Target, a bacterial stress-response A/B barrel domain-containing protein: MIKHLVLFQFKEPKLKALDEAAAQLKALLGVVPSLRSMEVGVDFVKSERSMDLSLIATFDDEAGLEAYIHHPAHQEVATFIKAHALLSKACDYQF

Starting antibody Fv: VH: EVQLVESGGGLVQPGGSLRLSCAASGFTLDNNFMSWVRQAPGKGPEWVANIIVATDKTHYVDSVKGRFTISRDNAKNSLYLQMNSLRAEDTAVYYCARQDQDTFAFEYWGQGTLVTVSS VL: DIQMTQSPSSLSASVGDRVTVTCRASEFVYNYVNWYQQKPGKAPKVLIYAANNLQSGVPSRFSGSGSGTDFTLTISSLQPEDFATYYCQQSFALPWTFGQGTKLEIK

The predicted pose of the binder on its target:
């Protein structure tokens, strides 16, 4: 199985945008057929090294991850996040 | 044995309303994806609406948005489709279906209930 | 919306024939295509899921192939009970859509 981890930092003002991004990401479950699970969290520590939002998604294989990345519903969410994010970092690994 | 039994179809005038029911047995709705799929006479099937029962998230085909509402009652193990502002083009056999969570294929279907929208 | 176009719309065949039905998606759907059989007065029944996986209880004379945009259902040796209408359906993106059907008739 594949784990897809992404951390995001958002532009200010960000409180509403983080809530909306989390809702949109969670809504992909049951819409993207390759998506096995989706966990989304908003950071609460808010330290200098903290990011603002995380997702952890799982897929059966790399083909499932590719199908997710190119899925039109995911692309709509990615467009929303891109408009509000300063940066993102990802880690994709087998487990 | 998984079974789905639809009811509530009939003849209705344009602008009217109907409520369809689907009684499920052999499984519980709780953690399933449930759909309504319709088939107009002489046509292929058309997906209408679904509900992800665990989260209550719903999706609709554009032609029915604002007019149809999918819902469920876990205690009765039943799925519903409230149809308002009915049009002639809504005339079809309506099937209740259970959708596979991995492939989204419609694995189990009821026998359907006929809805006729006519003056 | 992703359109699913089936070919042919109908065909006549004899028992024992090899039959092929095709389906083309208007957009890339990876392997998220399912095939259904429907007999008159009955609900559709899934035969193949995810392009090439045989549903439990379906005879092995049925097979599916393809990926991306072009998909095929094959019946290797047609039986009397196989005269029906066949539908492909994409389950990749909402709204999920079916082809217009292929009616298979006895010659």
């Amino acid at each position: 199985m594949i784990k897809h981890l992404v951390l995001f930092q958002f532009k200010e003002p960000k409180l509403k945008a983080l809530d909306e991004a989390a809702a949109q990401l969670k809504a992909l479950l049951g819409v993207v057929p390759s998506l096995r699970s989706m966990e989304v969290g908003v950071d609460f520590v808010k330290s200098e090294r903290s990011m603002d939002l995380s997702l952890i998604a799982t897929f059966d294989d790399e083909a499932g991850l590719e199908a997710y990345i190119h899925h039109p519903a995911h692309q709509e969410v990615a467009t929303f996040i891109k408009a509000h994010a300063l940066l993102s970092k990802a880690c994709d690994y087998q487990f | 044995e998984v079974q789905l039994v639809e009811s509530g179809g009939g003849l209705v005038q344009p602008g009217g309303s109907l409520r369809l029911s689907c009684a499920a047995s052999g499984f519980t709705l709780d953690n399933n994806f449930m759909s309504w799929v319709r088939q107009a006479p002489g046509k292929g099937p058309e997906w209408v609406a679904n509900i992800i029962v665990a989260t209550d998230k719903t999706h609709y085909v554009d032609s029915v948005k604002g007019r149809f509402t999918i819902s469920r009652d876990n205690a009765k193990n039943s799925l519903y489709l409230q149809m308002n502002s009915l049009r002639a083009e809504d005339t079809a056999v309506y099937y209740c279906a259970r959708q596979d969570q991995d492939t989204f294929a419609f694995e189990y279907w009821g026998q359907g209930t006929l809805v006729t929208v006519s003056s | 919306d992703i359109q699913m176009t089936q070919s042919p719309s109908s065909l006549s065949a004899s028992v024992g024939d090899r039959v092929t039905v095709t389906c083309r998606a208007s957009e890339f759907v990876y392997n998220y295509v399912n095939w259904y059989q429907q007999k008159p007065g009955k609900a559709p029944k899934v035969l193949i899921y995810a392009a090439n996986n045989l549903q439990s209880g379906v005879p092995s004379r049925f097979s599916g192939s393809g990926s991306g945009t072009d998909f095929t259902l094959t019946i290797s040796s047609l039986q009397p009970e196989d005269f029906a209408t066949y539908y492909c359906q994409q389950s990749f993106a909402l709204p999920w859509t079916f082809g217009q059907g292929t009616k298979l008739e006895i010659k």

The site centers on a target loop, Leu29-Gly30-Val31-Val32-Pro33-Ser34. Around it lie helical Lys26 and Ala27, Arg36 on a strand, and a mostly helical patch of Glu66, Ala67, His70, His71 and Pro72. Antibody residues carry HC (heavy chain) or LC (light chain) and are numbered sequentially along each chain; unlabelled residues are the target's.

All structures and binding effects here are computed, not measured. Each mutant is made from, and compared with, the best design so far, called the template.

## Mutant 1

Q: What do HC F33Y and LC F92W do to the starting design?

A: Predicted affinity increases, and this mutant becomes the template. HC Tyr33 rests on Gly30 as phenylalanine did. In CDR-L3, LC Trp92 keeps the backbone hydrogen bond and packing with His71, and adds Pro33, Ala67 and Pro72, although LC Tyr30 loses Glu66. The broader ring plausibly helps by bridging loop and helix, but neither substitution is tested alone.

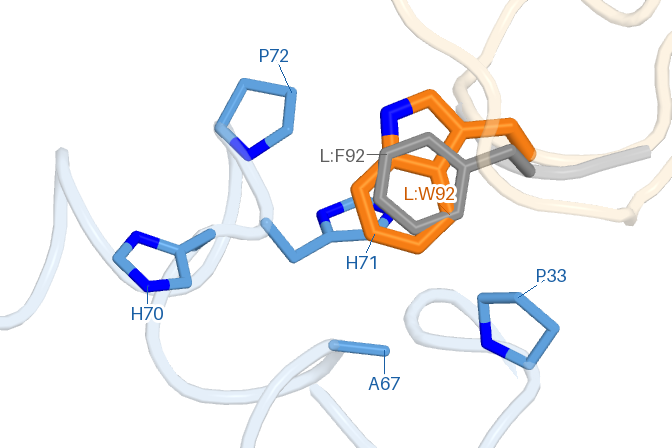
LC F92W, old side chain gray and new orange, with target Pro33, Ala67, His70, His71 and Pro72 in blue. Here and below, any dashes link polar atoms that lie close in one sampled model; only those that persist from model to model count as bonds in the text.

## Mutant 2

Q: How do HC I52T and HC F104Y fare?

A: They are computed to be strongly unfavorable. HC Thr52 only grazes Gly30, where isoleucine packed. In CDR-H3, HC Tyr104 still covers Gly30 through Pro33 and adds hydrogen bonds to the Gly30 and Val31 backbone. Those bonds may not repay the cost of taking polar groups out of water.

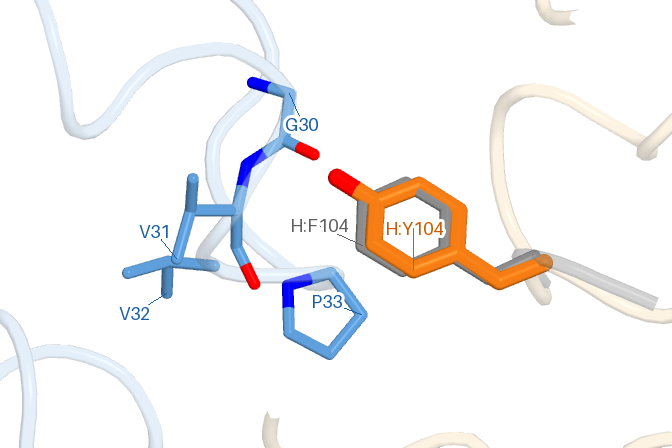
HC F104Y beside target Gly30 through Pro33.

## Mutant 3

Q: What follows from HC Y33R, I52P and D102T with LC Y32R?

A: Predicted affinity decreases sharply, and no reliable binding mode emerges. The substitutions remove side chains that packed on Gly30 and Pro33, plus the salt bridge from HC Asp102 to Arg36. Two new arginines probably suit this largely nonpolar loop poorly.

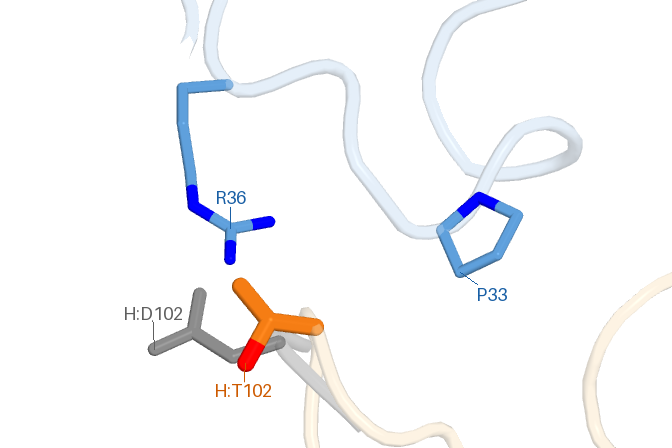
HC D102T, overlaid on the template's pose, with target Pro33 and Arg36.

## Mutant 4

Q: What happens with HC Q101I and HC F104L?

A: The pair is predicted to be strongly deleterious. HC residue 101 loses a faint contact with Arg36. HC Leu104 reaches only Pro33, whereas phenylalanine spanned four loop residues, suggesting that hydrophobicity cannot replace the ring's flat face.

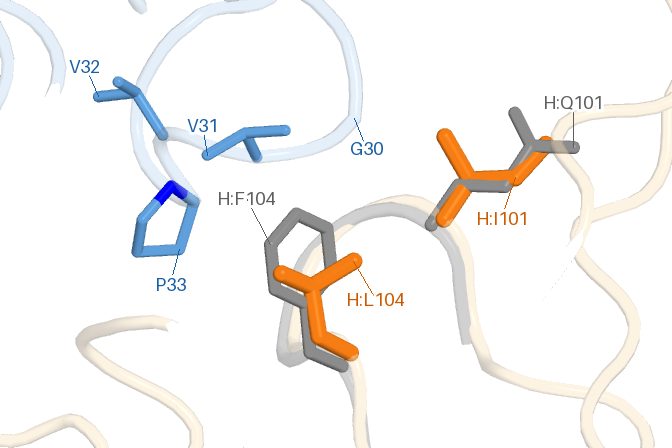
HC F104L and Q101I near target Gly30 through Pro33.

## Mutant 5

Q: And HC F104Y paired with LC Y32V?

A: This is computed to be highly unfavorable, and the model cannot place the antibody with confidence. Both original rings contact Pro33. Aromatic faces stack well on proline, so shrinking LC Tyr32 in CDR-L1 while altering its HC partner may undo that grip.

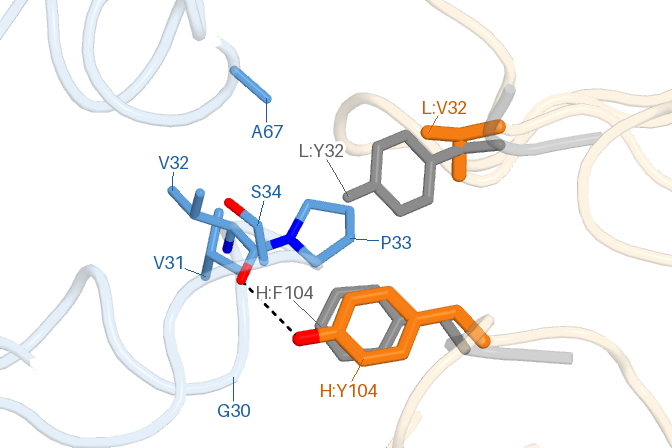
HC F104Y and LC Y32V with target Gly30 through Ser34 and Ala67.

## Mutant 6

Q: What is the effect of LC Y32M and LC W92T?

A: Predicted affinity decreases steeply, again without a dependable pose. Two rings on Pro33 disappear, one of which also reached Ala67, His71 and Pro72. Flexible methionine and small threonine presumably cannot supply that surface.

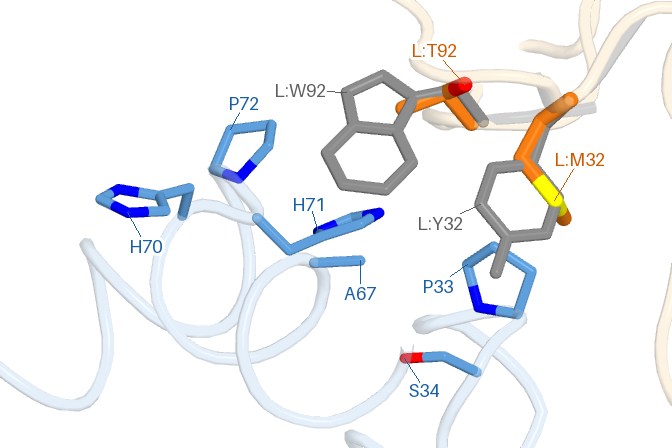
LC W92T and Y32M, overlaid on the template's pose, near target Pro33, Ser34, Ala67 and His70 through Pro72.

## Mutant 7

Q: Where do HC N32Q, I52V, K57I and Q99L lead?

A: The set is predicted to be beneficial and becomes the template. In CDR-H2, HC Ile57 packs on Ala27, which lysine scarcely reached, while HC Val52 only brushes Leu29 and Gly30. HC residues 32 and 99 make no lasting contact before or after.

Elsewhere, LC Trp92 adds His70. HC Asp102 gives up its packing and salt bridge with Arg36, and both it and HC Gln101 form backbone hydrogen bonds to that arginine. Nonpolar isoleucine against alanine is a plausible contributor, though credit cannot be assigned.

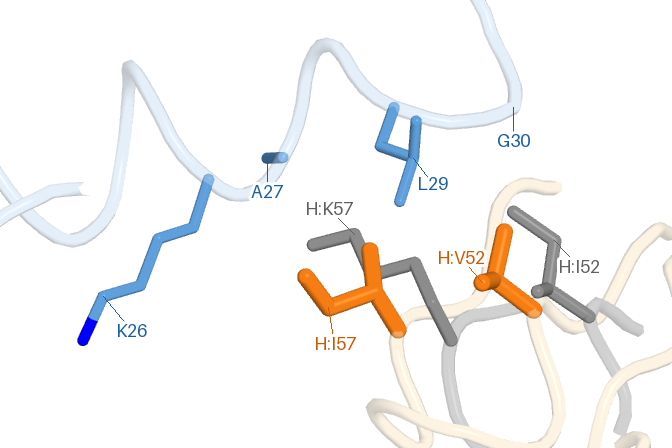
HC I52V and K57I with target Lys26, Ala27, Leu29 and Gly30.

## Mutant 8

Q: What about HC Y33R and N50T with LC Y32E and W92Y?

A: They are computed to be very unfavorable, leaving no credible pose. Charges replace the rings on Gly30 and Pro33, probably a poor match for those uncharged residues. The wide-reaching LC Trp92 also shrinks, while HC Asn50 had only slight contact to lose.

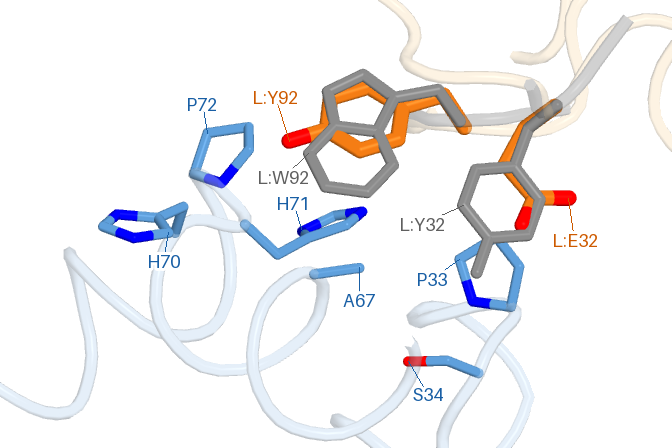
LC W92Y and Y32E near target Pro33, Ser34, Ala67 and His70 through Pro72.

## Mutant 9

Q: How does the template respond to HC Y33F, I57T and F104G with LC A93I?

A: Predicted affinity decreases. HC Thr57 lets go of Ala27, and HC Gly104 of the whole loop. LC Tyr30 also loses Ala67, and LC Trp92 loses His70 and Pro72. The gains, including HC Phe33 on Leu29 and LC Ile93 on Pro72, apparently fall short. The contacts do not explain why this loss is milder than in mutants with other replacements for HC Phe104.

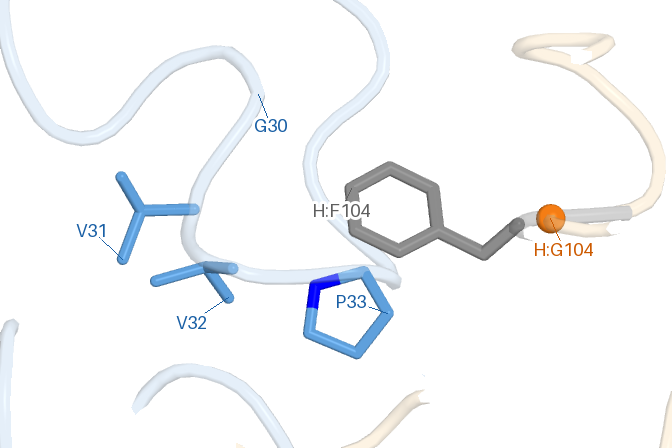
HC F104G beside target Gly30 through Pro33.

## Mutant 10

Q: What comes of HC I57L and F104W with LC Y32W and S91Y?

A: The combination is predicted to be highly deleterious. HC Leu57 keeps Ala27, HC Trp104 keeps the loop and hydrogen-bonds to the Pro33 backbone, LC Trp32 adds Ser34, and LC Tyr91 packs on Pro33. However, LC Trp92 loses Pro33 and HC Asp102 loses its bond to Arg36. Three enlarged side chains may crowd one proline.

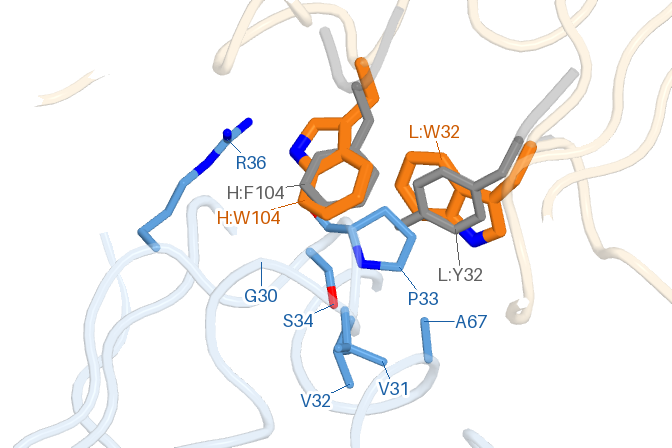
HC F104W and LC Y32W with target Gly30 through Ser34, Arg36 and Ala67.

## Mutant 11

Q: What if HC F104W accompanies LC L94R?

A: Predicted affinity decreases greatly. HC Trp104 again covers the loop and bonds to the Pro33 backbone, and HC Tyr33 gains a bond to the Gly30 backbone. LC Arg94 packs on Val31 as leucine did, but HC His59 loses that valine. A charge beside Val31, the larger ring, or both could be responsible.

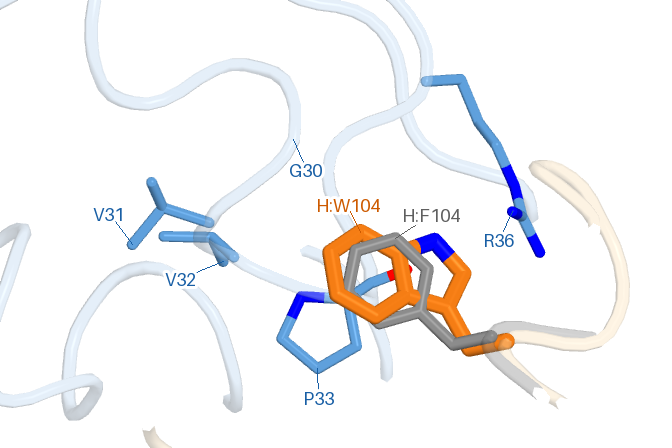
HC F104W with target Gly30 through Pro33 and Arg36.

## Mutant 12

Q: How do HC Y33T and LC Y32N, S91Y and A93H perform?

A: They are computed to be strongly unfavorable. HC Thr33 no longer holds Gly30. LC Asn32 and LC Tyr91 touch Pro33, and LC His93 packs on His71 and Pro72, but LC Trp92 loses Pro33 and HC Phe104 loses Val32. As in mutant 10, bulk at LC position 91 may displace the neighboring tryptophan.

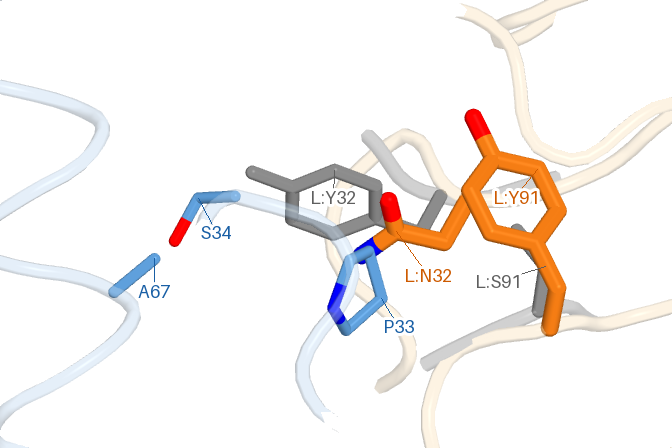
LC Y32N and S91Y with target Pro33, Ser34 and Ala67.

## Mutant 13

Q: What do HC Y33W, D102E and E107D do alongside LC S91A?

A: Predicted affinity increases, making this the template. In CDR-H1, HC Trp33 covers Leu29 as well as Gly30; glycine has no side chain, so a broad ring can lie close to the backbone. HC Glu102 retains the backbone bond to Arg36, HC Asp107 stays off the target, and LC Ala91 skims Pro33 as serine did. The wider packing is a likely explanation, but it is not isolated.

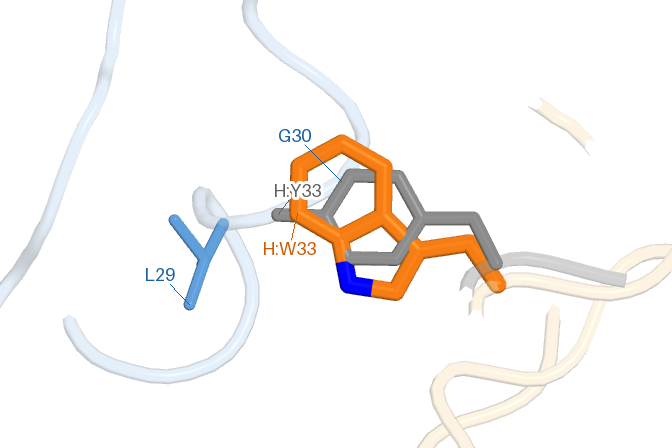
HC Y33W beside target Leu29 and Gly30.

## Mutant 14

Q: What results from HC F104W with LC L94D?

A: The pair is predicted to be severely deleterious. HC Trp104 makes its familiar loop contacts and Pro33 backbone bond, while LC Asp94 nearly loses Val31. A short, charged side chain probably suits valine poorly, though the tryptophan, common to three large losses, is also suspect.

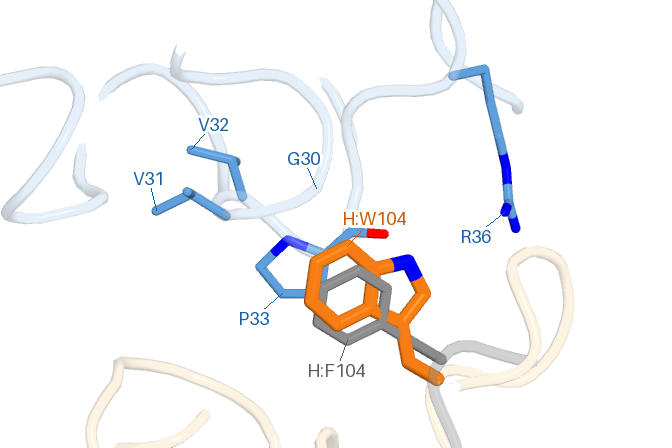
HC F104W near target Gly30 through Pro33 and Arg36.

## Mutant 15

Q: What about HC N50I with LC Y32R, A91T and W92R?

A: Predicted affinity decreases drastically, and the pose becomes uncertain. HC Asn50 and LC Ala91 were marginal contacts, so the likelier cause is exchanging two Pro33-packing rings for neighboring positive charges.

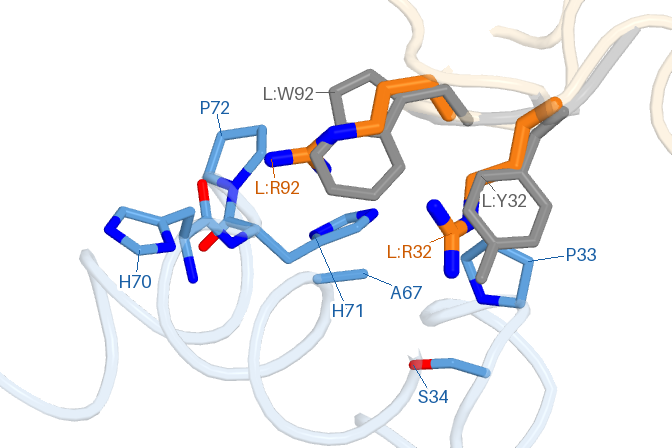
LC W92R and Y32R, overlaid on the template's pose, near target Pro33, Ser34, Ala67 and His70 through Pro72.

## Mutant 16

Q: How does HC E102G fare with LC Y30S, Y32L and L94A?

A: The set is computed to be highly unfavorable. HC Gly102 loses Arg36 and LC Ser30 loses Ala67, although LC Leu32 and LC Ala94 still reach Pro33 and Val31. LC Trp92 slips off Pro33 and Ala67, and HC Phe104 off Val32. HC Val52 gains Leu29 and HC His59 bonds to the Ala27 and Leu29 backbone, suggesting a shift toward the heavy chain that fails to compensate.

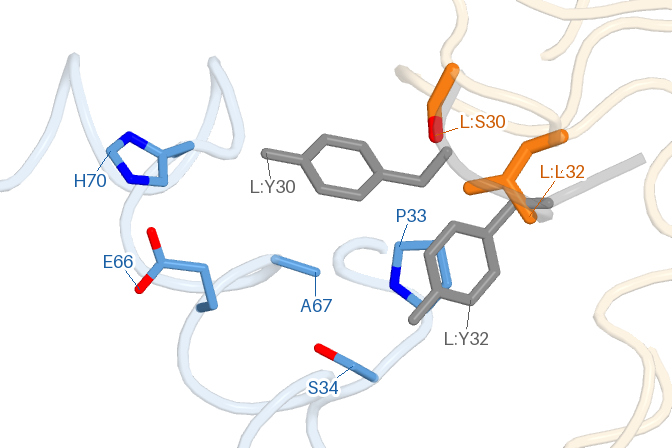
LC Y32L and Y30S with target Pro33, Ser34, Glu66, Ala67 and His70.

## Mutant 17

Q: What happens with HC I57V and LC Y32N?

A: Predicted affinity decreases sharply. HC Val57 and LC Asn32 still touch Ala27 and Pro33, respectively, but HC Glu102 loses its bond to Arg36. A small polar amide is probably a weak substitute for a ring against proline.

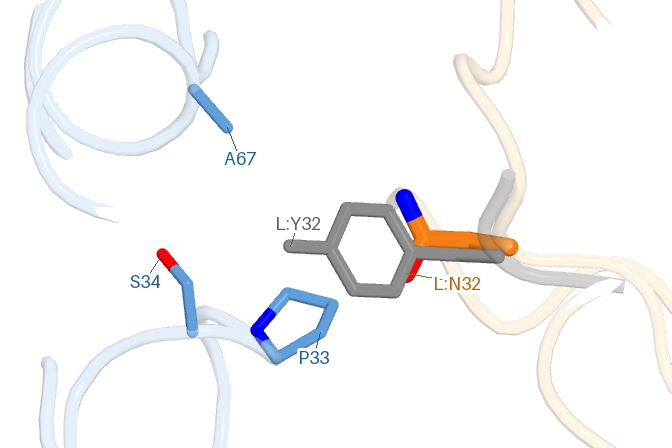
LC Y32N with target Pro33, Ser34 and Ala67.

## Mutant 18

Q: And HC I57V with HC L99T?

A: This is predicted to be deleterious. HC Val57 keeps Ala27 with a smaller side chain, and HC Thr99 loses leucine's light touch on Gly30. The loss is smaller than in mutant 17, which shares HC I57V, pointing to LC Y32N as especially costly.

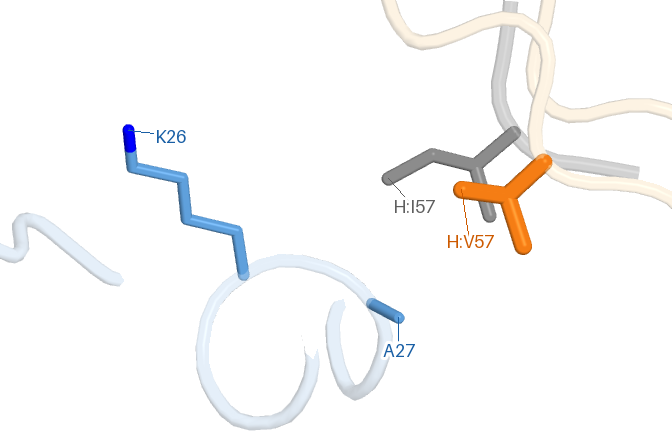
HC I57V beside target Lys26 and Ala27.

## The resulting design

Mutant 13 is the best overall, with a confidently modelled interface and a large predicted improvement over the start. It carries HC N32Q, F33W, I52V, K57I, Q99L, D102E and E107D, with LC S91A and F92W.

Final sequence: VH: EVQLVESGGGLVQPGGSLRLSCAASGFTLDNQWMSWVRQAPGKGPEWVANIVVATDITHYVDSVKGRFTISRDNAKNSLYLQMNSLRAEDTAVYYCARLDQETFAFDYWGQGTLVTVSS VL: DIQMTQSPSSLSASVGDRVTVTCRASEFVYNYVNWYQQKPGKAPKVLIYAANNLQSGVPSRFSGSGSGTDFTLTISSLQPEDFATYYCQQAWALPWTFGQGTKLEIK

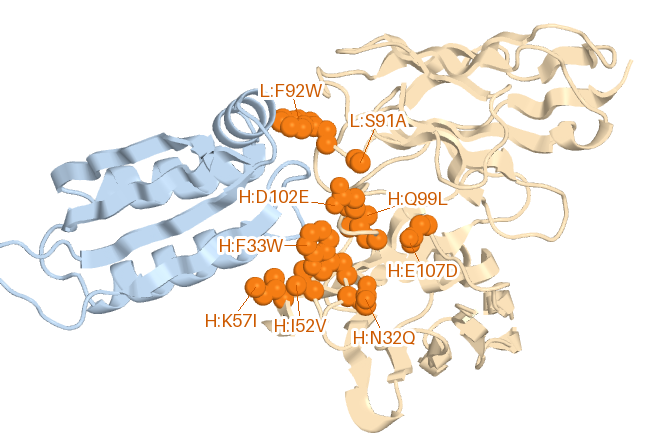
The final complex, target pale blue and antibody pale orange, with side chains that differ from the start as orange spheres.

## What this target wants

The predictions favor aromatic faces on the Leu29 to Pro33 loop: HC Trp33 over Leu29 and Gly30, HC Phe104 along Gly30 through Pro33, LC Tyr32 on Pro33, and LC Trp92 bridging Pro33 to Ala67 and His70 through Pro72. Every mutant replacing HC Phe104 or LC Tyr32 fares worse, even with another aromatic, although each carries other substitutions too.

Around this core, they favor nonpolar HC Ile57 on Ala27, LC Leu94 and HC His59 on Val31, and LC Tyr30 on Ala67. HC Gln101 and HC Glu102 hold Arg36 through backbone hydrogen bonds, so the original salt bridge appears dispensable.

The predictions argue against charges facing the loop, small replacements for its aromatic partners, and bulk at LC position 91. Extra hydrogen bonds from HC position 104 never come with a predicted gain; well-fitted packing appears to matter more.